The target is the cell wall protein PhiA of Metschnikowia bicuspidata, or possibly one domain of it. Its binding site consists mostly of loops, with a little helix and strand, and mixes aromatic side chains with aspartates.

Target sequence: MKLLAALPLILPAVNAVTLCKDFRLKVEAGIYDGAFVRKSPDNPYYVIDTSGSSGEIFELVENILVDSDQVSLIVGNSGEVRGALTDEVPIPGFFFFDNNYDLKLKSGDDFYVCDTDPARWDIFGLGVVNKNWCTKVELVKARLQLNCAPWD

The binder is a nanobody, numbered sequentially rather than by an antibody scheme, and it starts as: EVQLVESGGGLVRAGGSLRLSCAASLRTFSFDIYAMGWFRQDPGKEREFVAAIRWDIGYTSYPDSVKGRFTISKDNARNAVYLQMNNLKPEDTAVYYCAVKVINLVRNKLEDYWGQGTQVTVSS

This is the structural model for those sequences.
Amino acid sequence: MKLLAALPLILPAVNAVTLCKDFRLKVEAGIYDGAFVRKSPDNPYYVIDTSGSSGEIFELVENILVDSDQVSLIVGNSGEVRGALTDEVPIPGFFFFDNNYDLKLKSGDDFYVCDTDPARWDIFGLGVVNKNWCTKVELVKARLQLNCAPWD
Amino acid sequence: EVQLVESGGGLVRAGGSLRLSCAASLRTFSFDIYAMGWFRQDPGKEREFVAAIRWDIGYTSYPDSVKGRFTISKDNARNAVYLQMNNLKPEDTAVYYCAVKVINLVRNKLEDYWGQGTQVTVSS
């Protein structure tokens, strides 16, 4: 009994390229458009910086979102986006990107930028709870450099 | 374009008072004021936050160094902000800058504009 050999599917050759592994998170559209997510200078929270400064550098490591210090990101019990404590275990895939490179949460929560402290002239809180003076935002993967291929 | 016109600086003895004023000049319907505030800077030092007011909700904020002595207020009709400075101390000597954060309605973005600064000198 002869098995028919399946014809191999011949795909076009693709040049090997270096994929961009590091990225910033940038607000897409709205009054915070173009502002980056960065680590707060005063505490382990992540914030939106509208000063024009560079944002934090992130990476996905085994489907866990980490910052440049290799601290995993989580959403805290009060909805704040912050670094995980040493006794906290991040959930792989809790932060993920959709087909438009928008950052999503496995919980289905939206991101909000909140202006609750005018003393922080260019710094705005980032969370997942729509509190007073919050605006829903989309966060997009932003390339650090142009000499590598787009993600994935 | 947004322009800021500051006034009210000068020389005063310790324990005295000054009132700074700043008016924002906004082109037609291109901008909404989001917040206004005051900063100060000594030569060779970083700019220090002094006071801010959120335009639509009226929330104010001050650092501990001036709280209880300085009061920020606004005049919506004039697009102006004022800083009442009481019980002035020699360490309050600085160049005071007015700042405005606007929503640029054409670009739909927050933008900052700064005044040229006004000198405040508090003598012993």

All structures and binding effects described here are computed predictions, and none has been measured.

In the starting model, the binder's Ala35, Phe39, Ala52, Ala99, Lys101 and Asp112 surround target Trp121. Binder Tyr34 and Arg54 engage target Asp115, while CDR3 reaches the target loop containing Ile31. Each mutant is made from, and compared with, the best design so far, called the template.

The first mutant carries Tyr34→Arg and Leu110→Lys, and its predicted hold on the target is far looser. In the template, Tyr34 of CDR1 hydrogen-bonds to target Asp115. Leu110 of CDR3 lies against target Ile31, Tyr32 and Phe124, with a backbone hydrogen bond to Ile31. The mutant cannot be placed reliably, so its contacts are unknown. Burying a charged lysine in that hydrophobic patch is a plausible cost, although the arginine may also contribute.

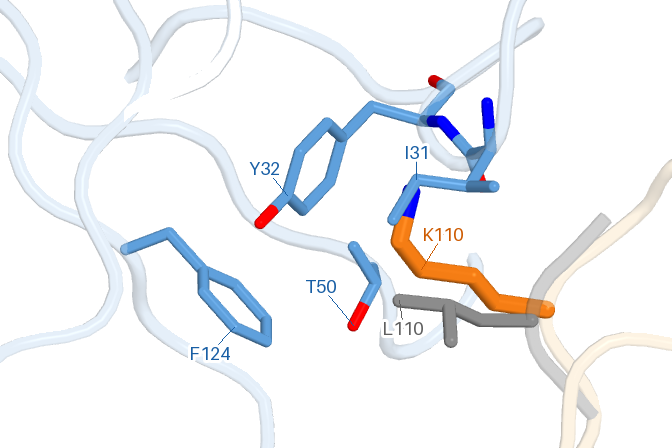
Leu110→Lys laid onto the template's pose beside target Ile31, Tyr32 and Phe124, with the old side chain gray, the new one orange and target residues blue. The close-ups each come from a single predicted structure, whose polar contacts are dashed; only those that persist from model to model count as bonds in the text.

The Ser61→Gly, Ala99→Phe, Asn108→Leu mutant shows greatly reduced predicted binding. Ser61 of CDR2 originally rests on the target's helical Pro118 and Ala119. In CDR3, Ala99 adjoins target Trp121, and Asn108 grazes target Gly30 and Ile31. No dependable arrangement emerges for the mutant. A phenyl ring replacing a methyl group could crowd the tryptophan, but the three effects cannot be separated.

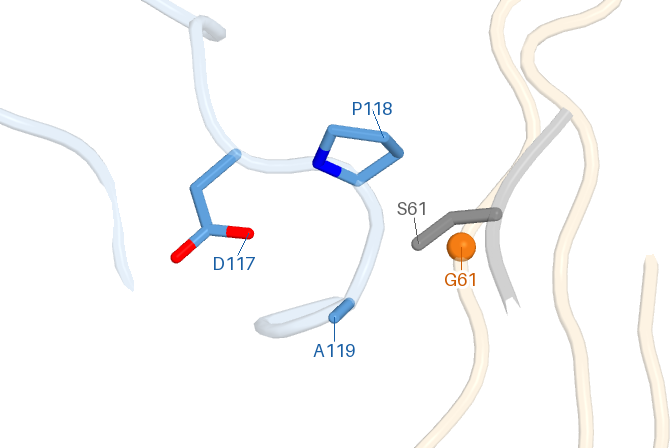
Ser61→Gly beside target Asp117, Pro118 and Ala119.

Ser61→Trp and Asn108→Gln, applied to the same template, yield a binder predicted to be looser. Trp61 keeps the serine's contact with target Pro118 but gives up Ala119, while Gln108 gains a backbone hydrogen bond with target Ile31. Elsewhere, binder Tyr34 stops packing against target Asp115, and binder Lys101 loses its hydrogen bond to the backbone of target Trp121. The bulky indole may shift the binder enough to outweigh the new bond.

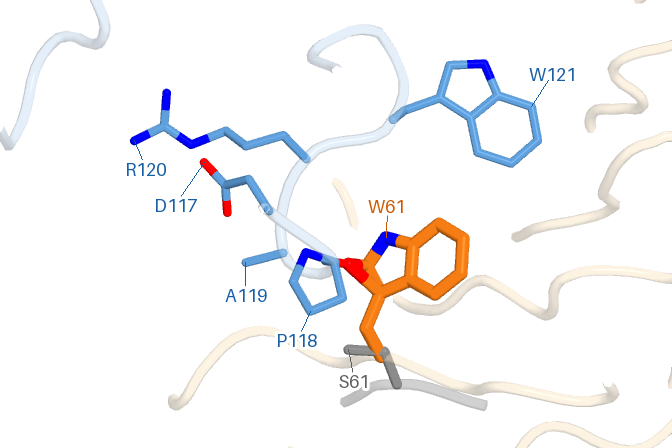
Ser61→Trp with the target stretch from Asp117 to Trp121.

Owing to Gly37→Ala, Ile57→Thr and Val100→Gly, the modelled complex weakens. Ala37 in CDR1 makes fuller contact with target Trp121 than glycine does, and position 100 in CDR3 stays at that ring's fringe. In CDR2, Thr57 only brushes target Trp133, against which isoleucine packs. Binder Asp112 also loses its hydrogen bond to target Trp121, suggesting that added packing is a poor exchange if the tryptophan's polar partner is displaced.

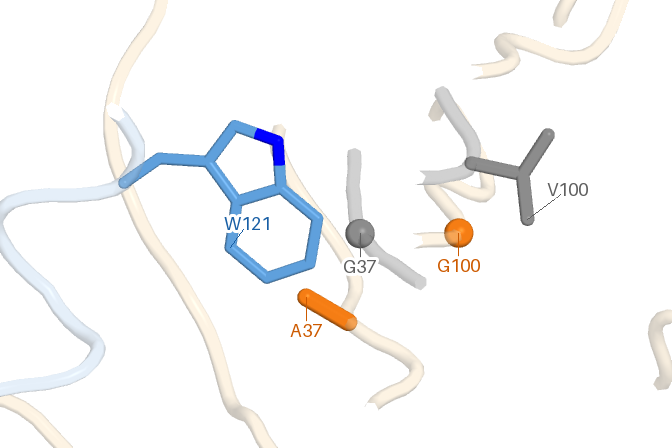
Gly37→Ala and Val100→Gly around target Trp121.

It would seem that Ile57→Trp, Lys101→Val and Asn108→Trp leave predicted affinity far lower. The template's Lys101, in CDR3, lies along target Trp121, hydrogen-bonds to its backbone and forms a salt bridge with target Asp122. A valine side chain can supply neither polar interaction. The new tryptophans also add bulk at positions facing target Trp133 and Ile31, and without a trustworthy model of this complex the cause remains open.

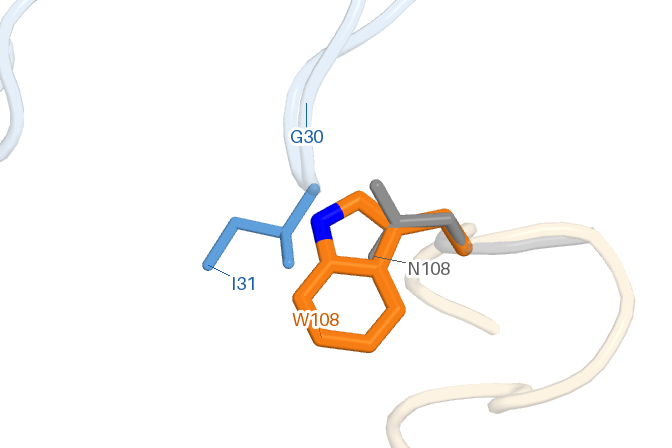
Asn108→Trp laid onto the template's pose near target Gly30 and Ile31.

The next change is Ala35→Tyr with Asp56→Ser and Ile103→Val, and the predicted hold is tighter. Ala35 of CDR1 touches only Trp121 on the target. Tyrosine reaches Asp117, Pro118 and Phe124 as well, and hydrogen-bonds to the Asp117 backbone. Binder Phe49 and Tyr59 gain contact with target Pro118, binder Tyr34 switches its hydrogen bond from target Asp115 to Tyr32, and binder Arg54 loses its salt bridge to Asp115.

Position 56 in CDR2 has no lasting target contact before or after, and position 103 in CDR3 still just skims target Ile31. Tyr35 is therefore the likeliest contributor, since a ring tipped with a hydroxyl suits a surface that mixes nonpolar side chains with polar groups. All three substitutions pass into the new template.

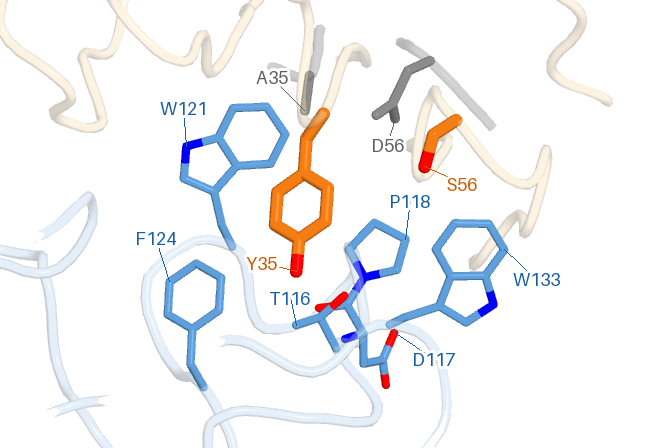
Ala35→Tyr and Asp56→Ser with target Asp117, Pro118, Trp121, Phe124 and Trp133.

The Ile57→Leu, Tyr59→Asn, Ser61→Phe mutant shows much poorer computed binding. Position 57 is now free of steady contact with either side chain. Asn59 abandons the tyrosine's contact with target Pro118. Phe61 still meets that proline but cannot make the hydrogen bond that Ser61 offers target Asp117 in this template. Binder Tyr35 also loses Asp117 and settles against target Asp115, where binder Arg54 regains its salt bridge, apparently without making up the loss.

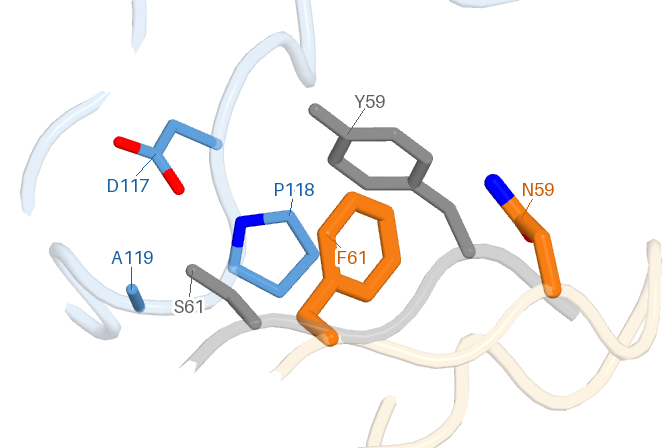
Ser61→Phe and Tyr59→Asn beside target Asp117, Pro118 and Ala119.

Tyr35→Ala and Asn108→Asp, applied together, yield a binder expected to be far looser. Position 35 again touches only target Trp121, and binder Ser61 loses its bond to target Asp117. Asp108 contacts target Gly30, and binder Tyr34 and Arg54 resume their polar interactions with target Asp115. Because Ser56 and Val103 remain in the binder, this reversal supports Tyr35 as the source of the earlier gain, though Asp108 could carry its own penalty near an acidic site.

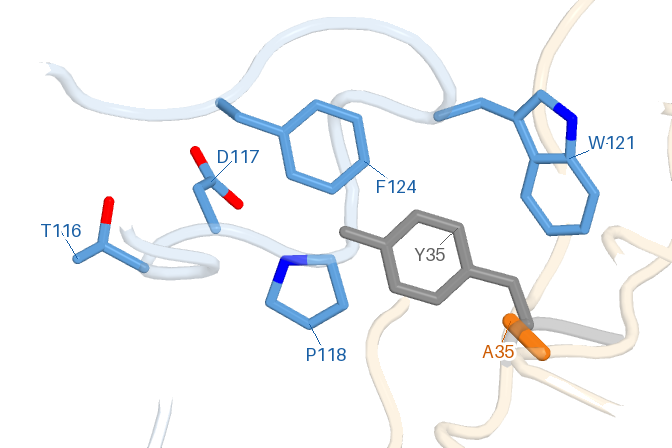
Tyr35→Ala with target Asp117, Pro118, Trp121 and Phe124.

Owing to Tyr35→Trp, Asn108→Ile and Leu110→Tyr, the complex is predicted to weaken sharply. The template's Tyr35 and Leu110 both bear on target Phe124, whereas its Asn108 is peripheral. Enlarging both of the closely packed residues may overfill the space around that phenylalanine, but the mutant's placement is too uncertain to show a clash.

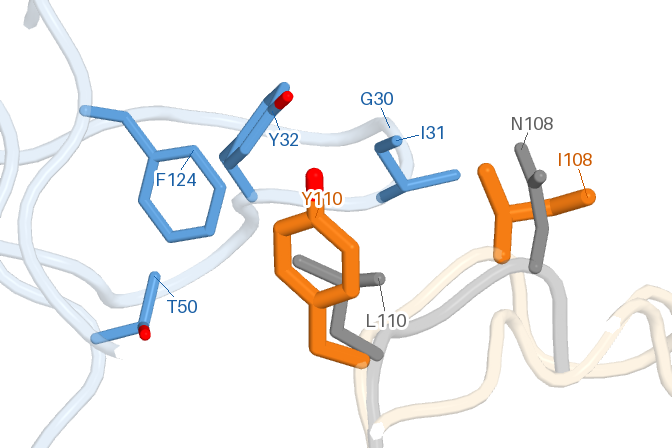
Leu110→Tyr and Asn108→Ile laid onto the template's pose near target Gly30, Ile31, Tyr32 and Phe124.

Tyr35→Asn and Ala99→Leu appear to leave computed affinity much lower. Asn35 hydrogen-bonds to target Asp115 and still touches Trp121, but lacks the tyrosine's reach to Asp117, Pro118 and Phe124. Leu99 meets the same tryptophan as alanine does, while binder Phe49 and Tyr59 come away from target Pro118. A hydrogen bond at position 35 thus seems insufficient without the ring's broad packing, although the larger leucine may share responsibility.

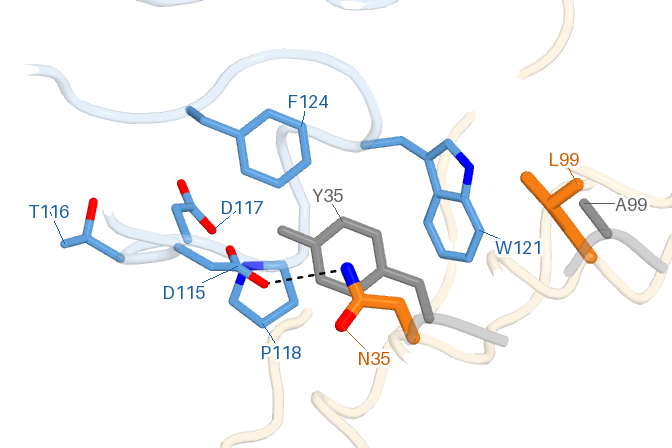
Tyr35→Asn and Ala99→Leu with target Asp115, Pro118, Trp121 and Phe124.

Another mutant combines Tyr35→His, Val100→Trp and Lys109→Asn, and its modelled hold is far looser. Histidine preserves packing with target Pro118, Trp121 and Phe124, and hydrogen-bonds to Asp115 in place of Asp117. Trp100 remains marginal to target Trp121, and binder Phe49 loses target Pro118. Asn109 in CDR3 removes a positive charge lying close to target Asp33. These modest differences do not fully explain so large a decline.

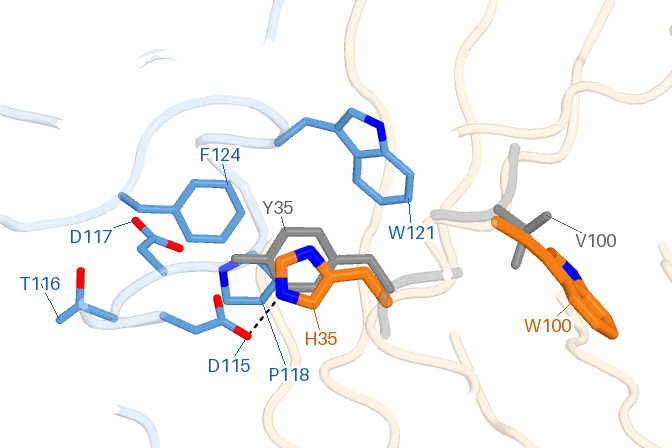
Tyr35→His and Val100→Trp with target Asp115, Asp117, Pro118, Trp121 and Phe124.

The Ile57→Ser, Lys101→Val, Asn108→Asp mutant shows severely reduced predicted binding. Ile57 and Asn108 make little or no contact in the template, whereas its Lys101 packs against target Trp121 and Phe124 and pairs with Asp122. As with the earlier mutant containing Val101, no credible complex results. Loss of the lysine is the likely common cause, since its hydrocarbon stem suits the rings and its charged tip suits the aspartate.

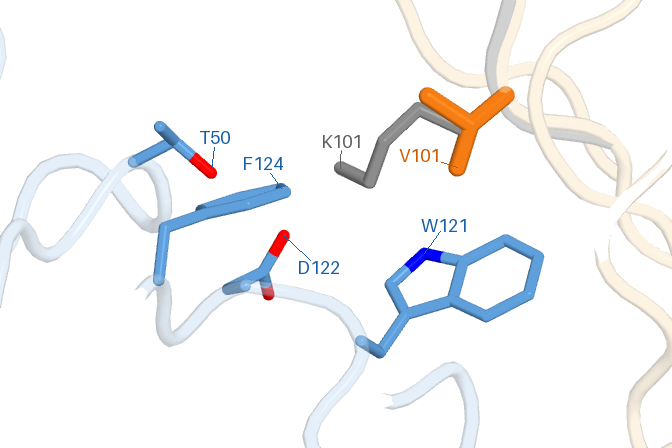
Lys101→Val laid onto the template's pose beside target Trp121, Asp122 and Phe124.

Ala52→Met and Ile57→Tyr, introduced into CDR2, yield a far looser binder by prediction. Ala52 fits against target Pro118 and Trp121, but methionine retains only the tryptophan. Binder Tyr35 loses target Asp117, and binder Phe49 loses target Pro118. Tyr57 gains contact with target Trp133 and binder Arg54 recovers its salt bridge, yet these gains may matter less than a close fit at the centre.

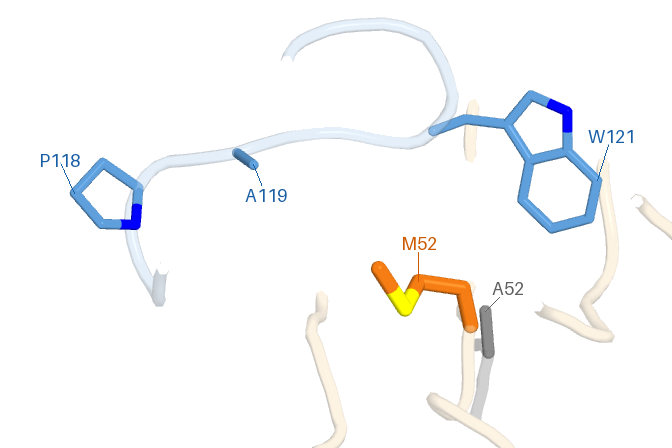
Ala52→Met beside target Pro118, Ala119 and Trp121.

Owing to Tyr34→Phe and Ile57→Gly, the modelled complex strengthens. Without the hydroxyl, Phe34 forfeits a hydrogen bond to target Tyr32, but keeps its contact with Phe124 and adds Asp115. Binder Tyr35 transfers its hydrogen bond and some packing from target Asp117 to Asp115, whose backbone now also bonds to binder Arg54. Binder Phe49 loses target Pro118, so that contact seems dispensable.

Neither isoleucine nor glycine at position 57 makes steady target contact here. Glycine may let CDR2 relax, or phenylalanine may seat CDR1 better, and this mutant cannot distinguish the two. Both substitutions enter the template.

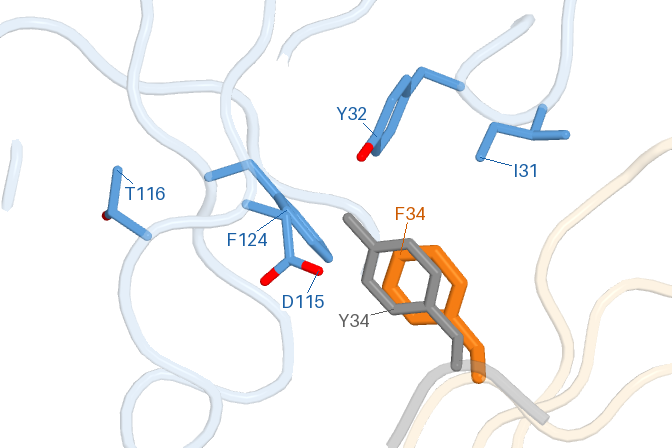
Tyr34→Phe with target Tyr32, Asp115 and Phe124.

It would seem that Ala52→Ile, Ser61→Lys and Lys101→Arg leave expected affinity far lower. The template's small Ala52 and Ser61 sit against target Pro118, and the serine hydrogen-bonds to target Asp117. Larger residues could obstruct this close approach, while arginine keeps the charge of Lys101 but alters its shape. No reliable binding geometry is available to separate these possibilities.

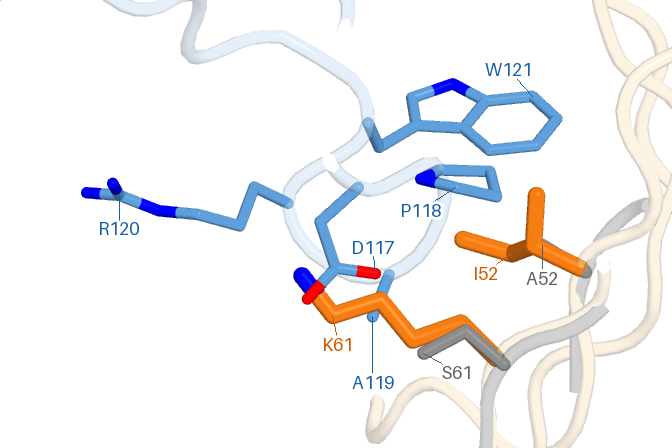
Ser61→Lys and Ala52→Ile laid onto the template's pose along target Asp117 to Trp121.

With the changes Tyr35→Val, Ser61→Asn and Leu110→Ile, the predicted hold is far looser. The mutant's contacts cannot be assigned, but valine is probably too short to span target Asp115, Pro118, Trp121 and Phe124 as tyrosine does. Asn61 may disturb the serine's bond to target Asp117, and the different branching of Ile110 may fit target Ile31 and Tyr32 less well.

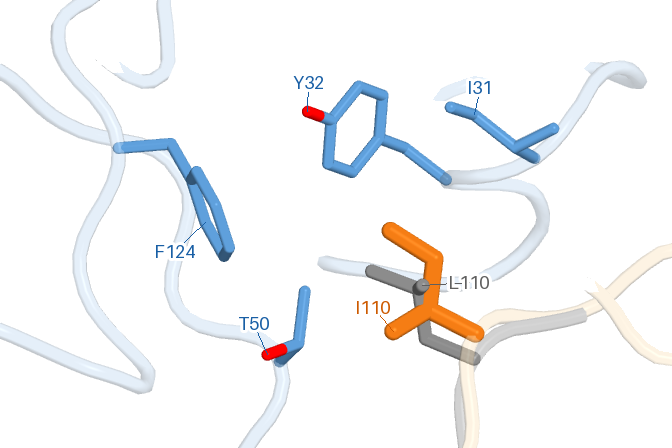
Leu110→Ile beside target Ile31, Tyr32 and Phe124.

The best design overall carries Tyr34→Phe, Ala35→Tyr, Asp56→Ser, Ile57→Gly and Ile103→Val. It is predicted to bind far better than the starting nanobody, and its interface is modelled with confidence.

Final sequence: EVQLVESGGGLVRAGGSLRLSCAASLRTFSFDIFYMGWFRQDPGKEREFVAAIRWSGGYTSYPDSVKGRFTISKDNARNAVYLQMNNLKPEDTAVYYCAVKVVNLVRNKLEDYWGQGTQVTVSS

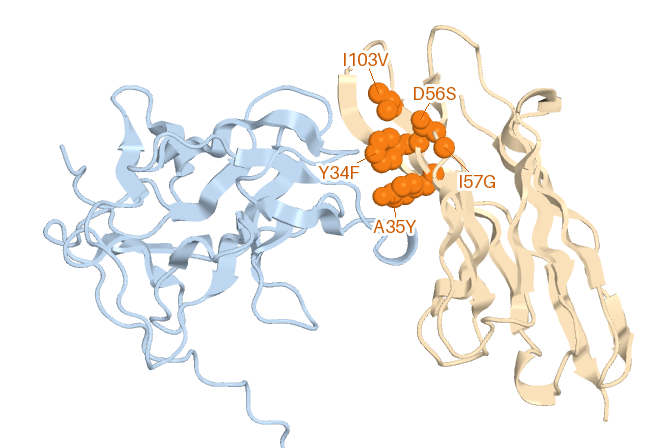
The whole final complex, with the target pale blue, the binder pale orange and side chains that differ from the start as orange spheres.

The predictions favor a binder that encloses target Trp121 with aromatic Tyr35 and Phe39, small Ala52 and Ala99, and a hydrogen-bonding Asp112. Tyrosine at position 35 has the strongest support, combining broad packing with a hydrogen bond. The favored binder also pairs Lys101 with target Asp122, sets Leu110 against target Ile31, Tyr32 and Phe124, and meets the target's Pro118 and Ala119 with Phe49, Tyr59 and a small, polar Ser61. Its Phe34 and Arg54 cover target Asp115, although a salt bridge there does not rescue an otherwise poorer fit.

The predictions disfavor added bulk at binder positions 52, 61 and 99, and replacement of Tyr35, Lys101 or Leu110, even by similar residues. Because every mutant combines substitutions, each of these preferences is an inference from recurring patterns.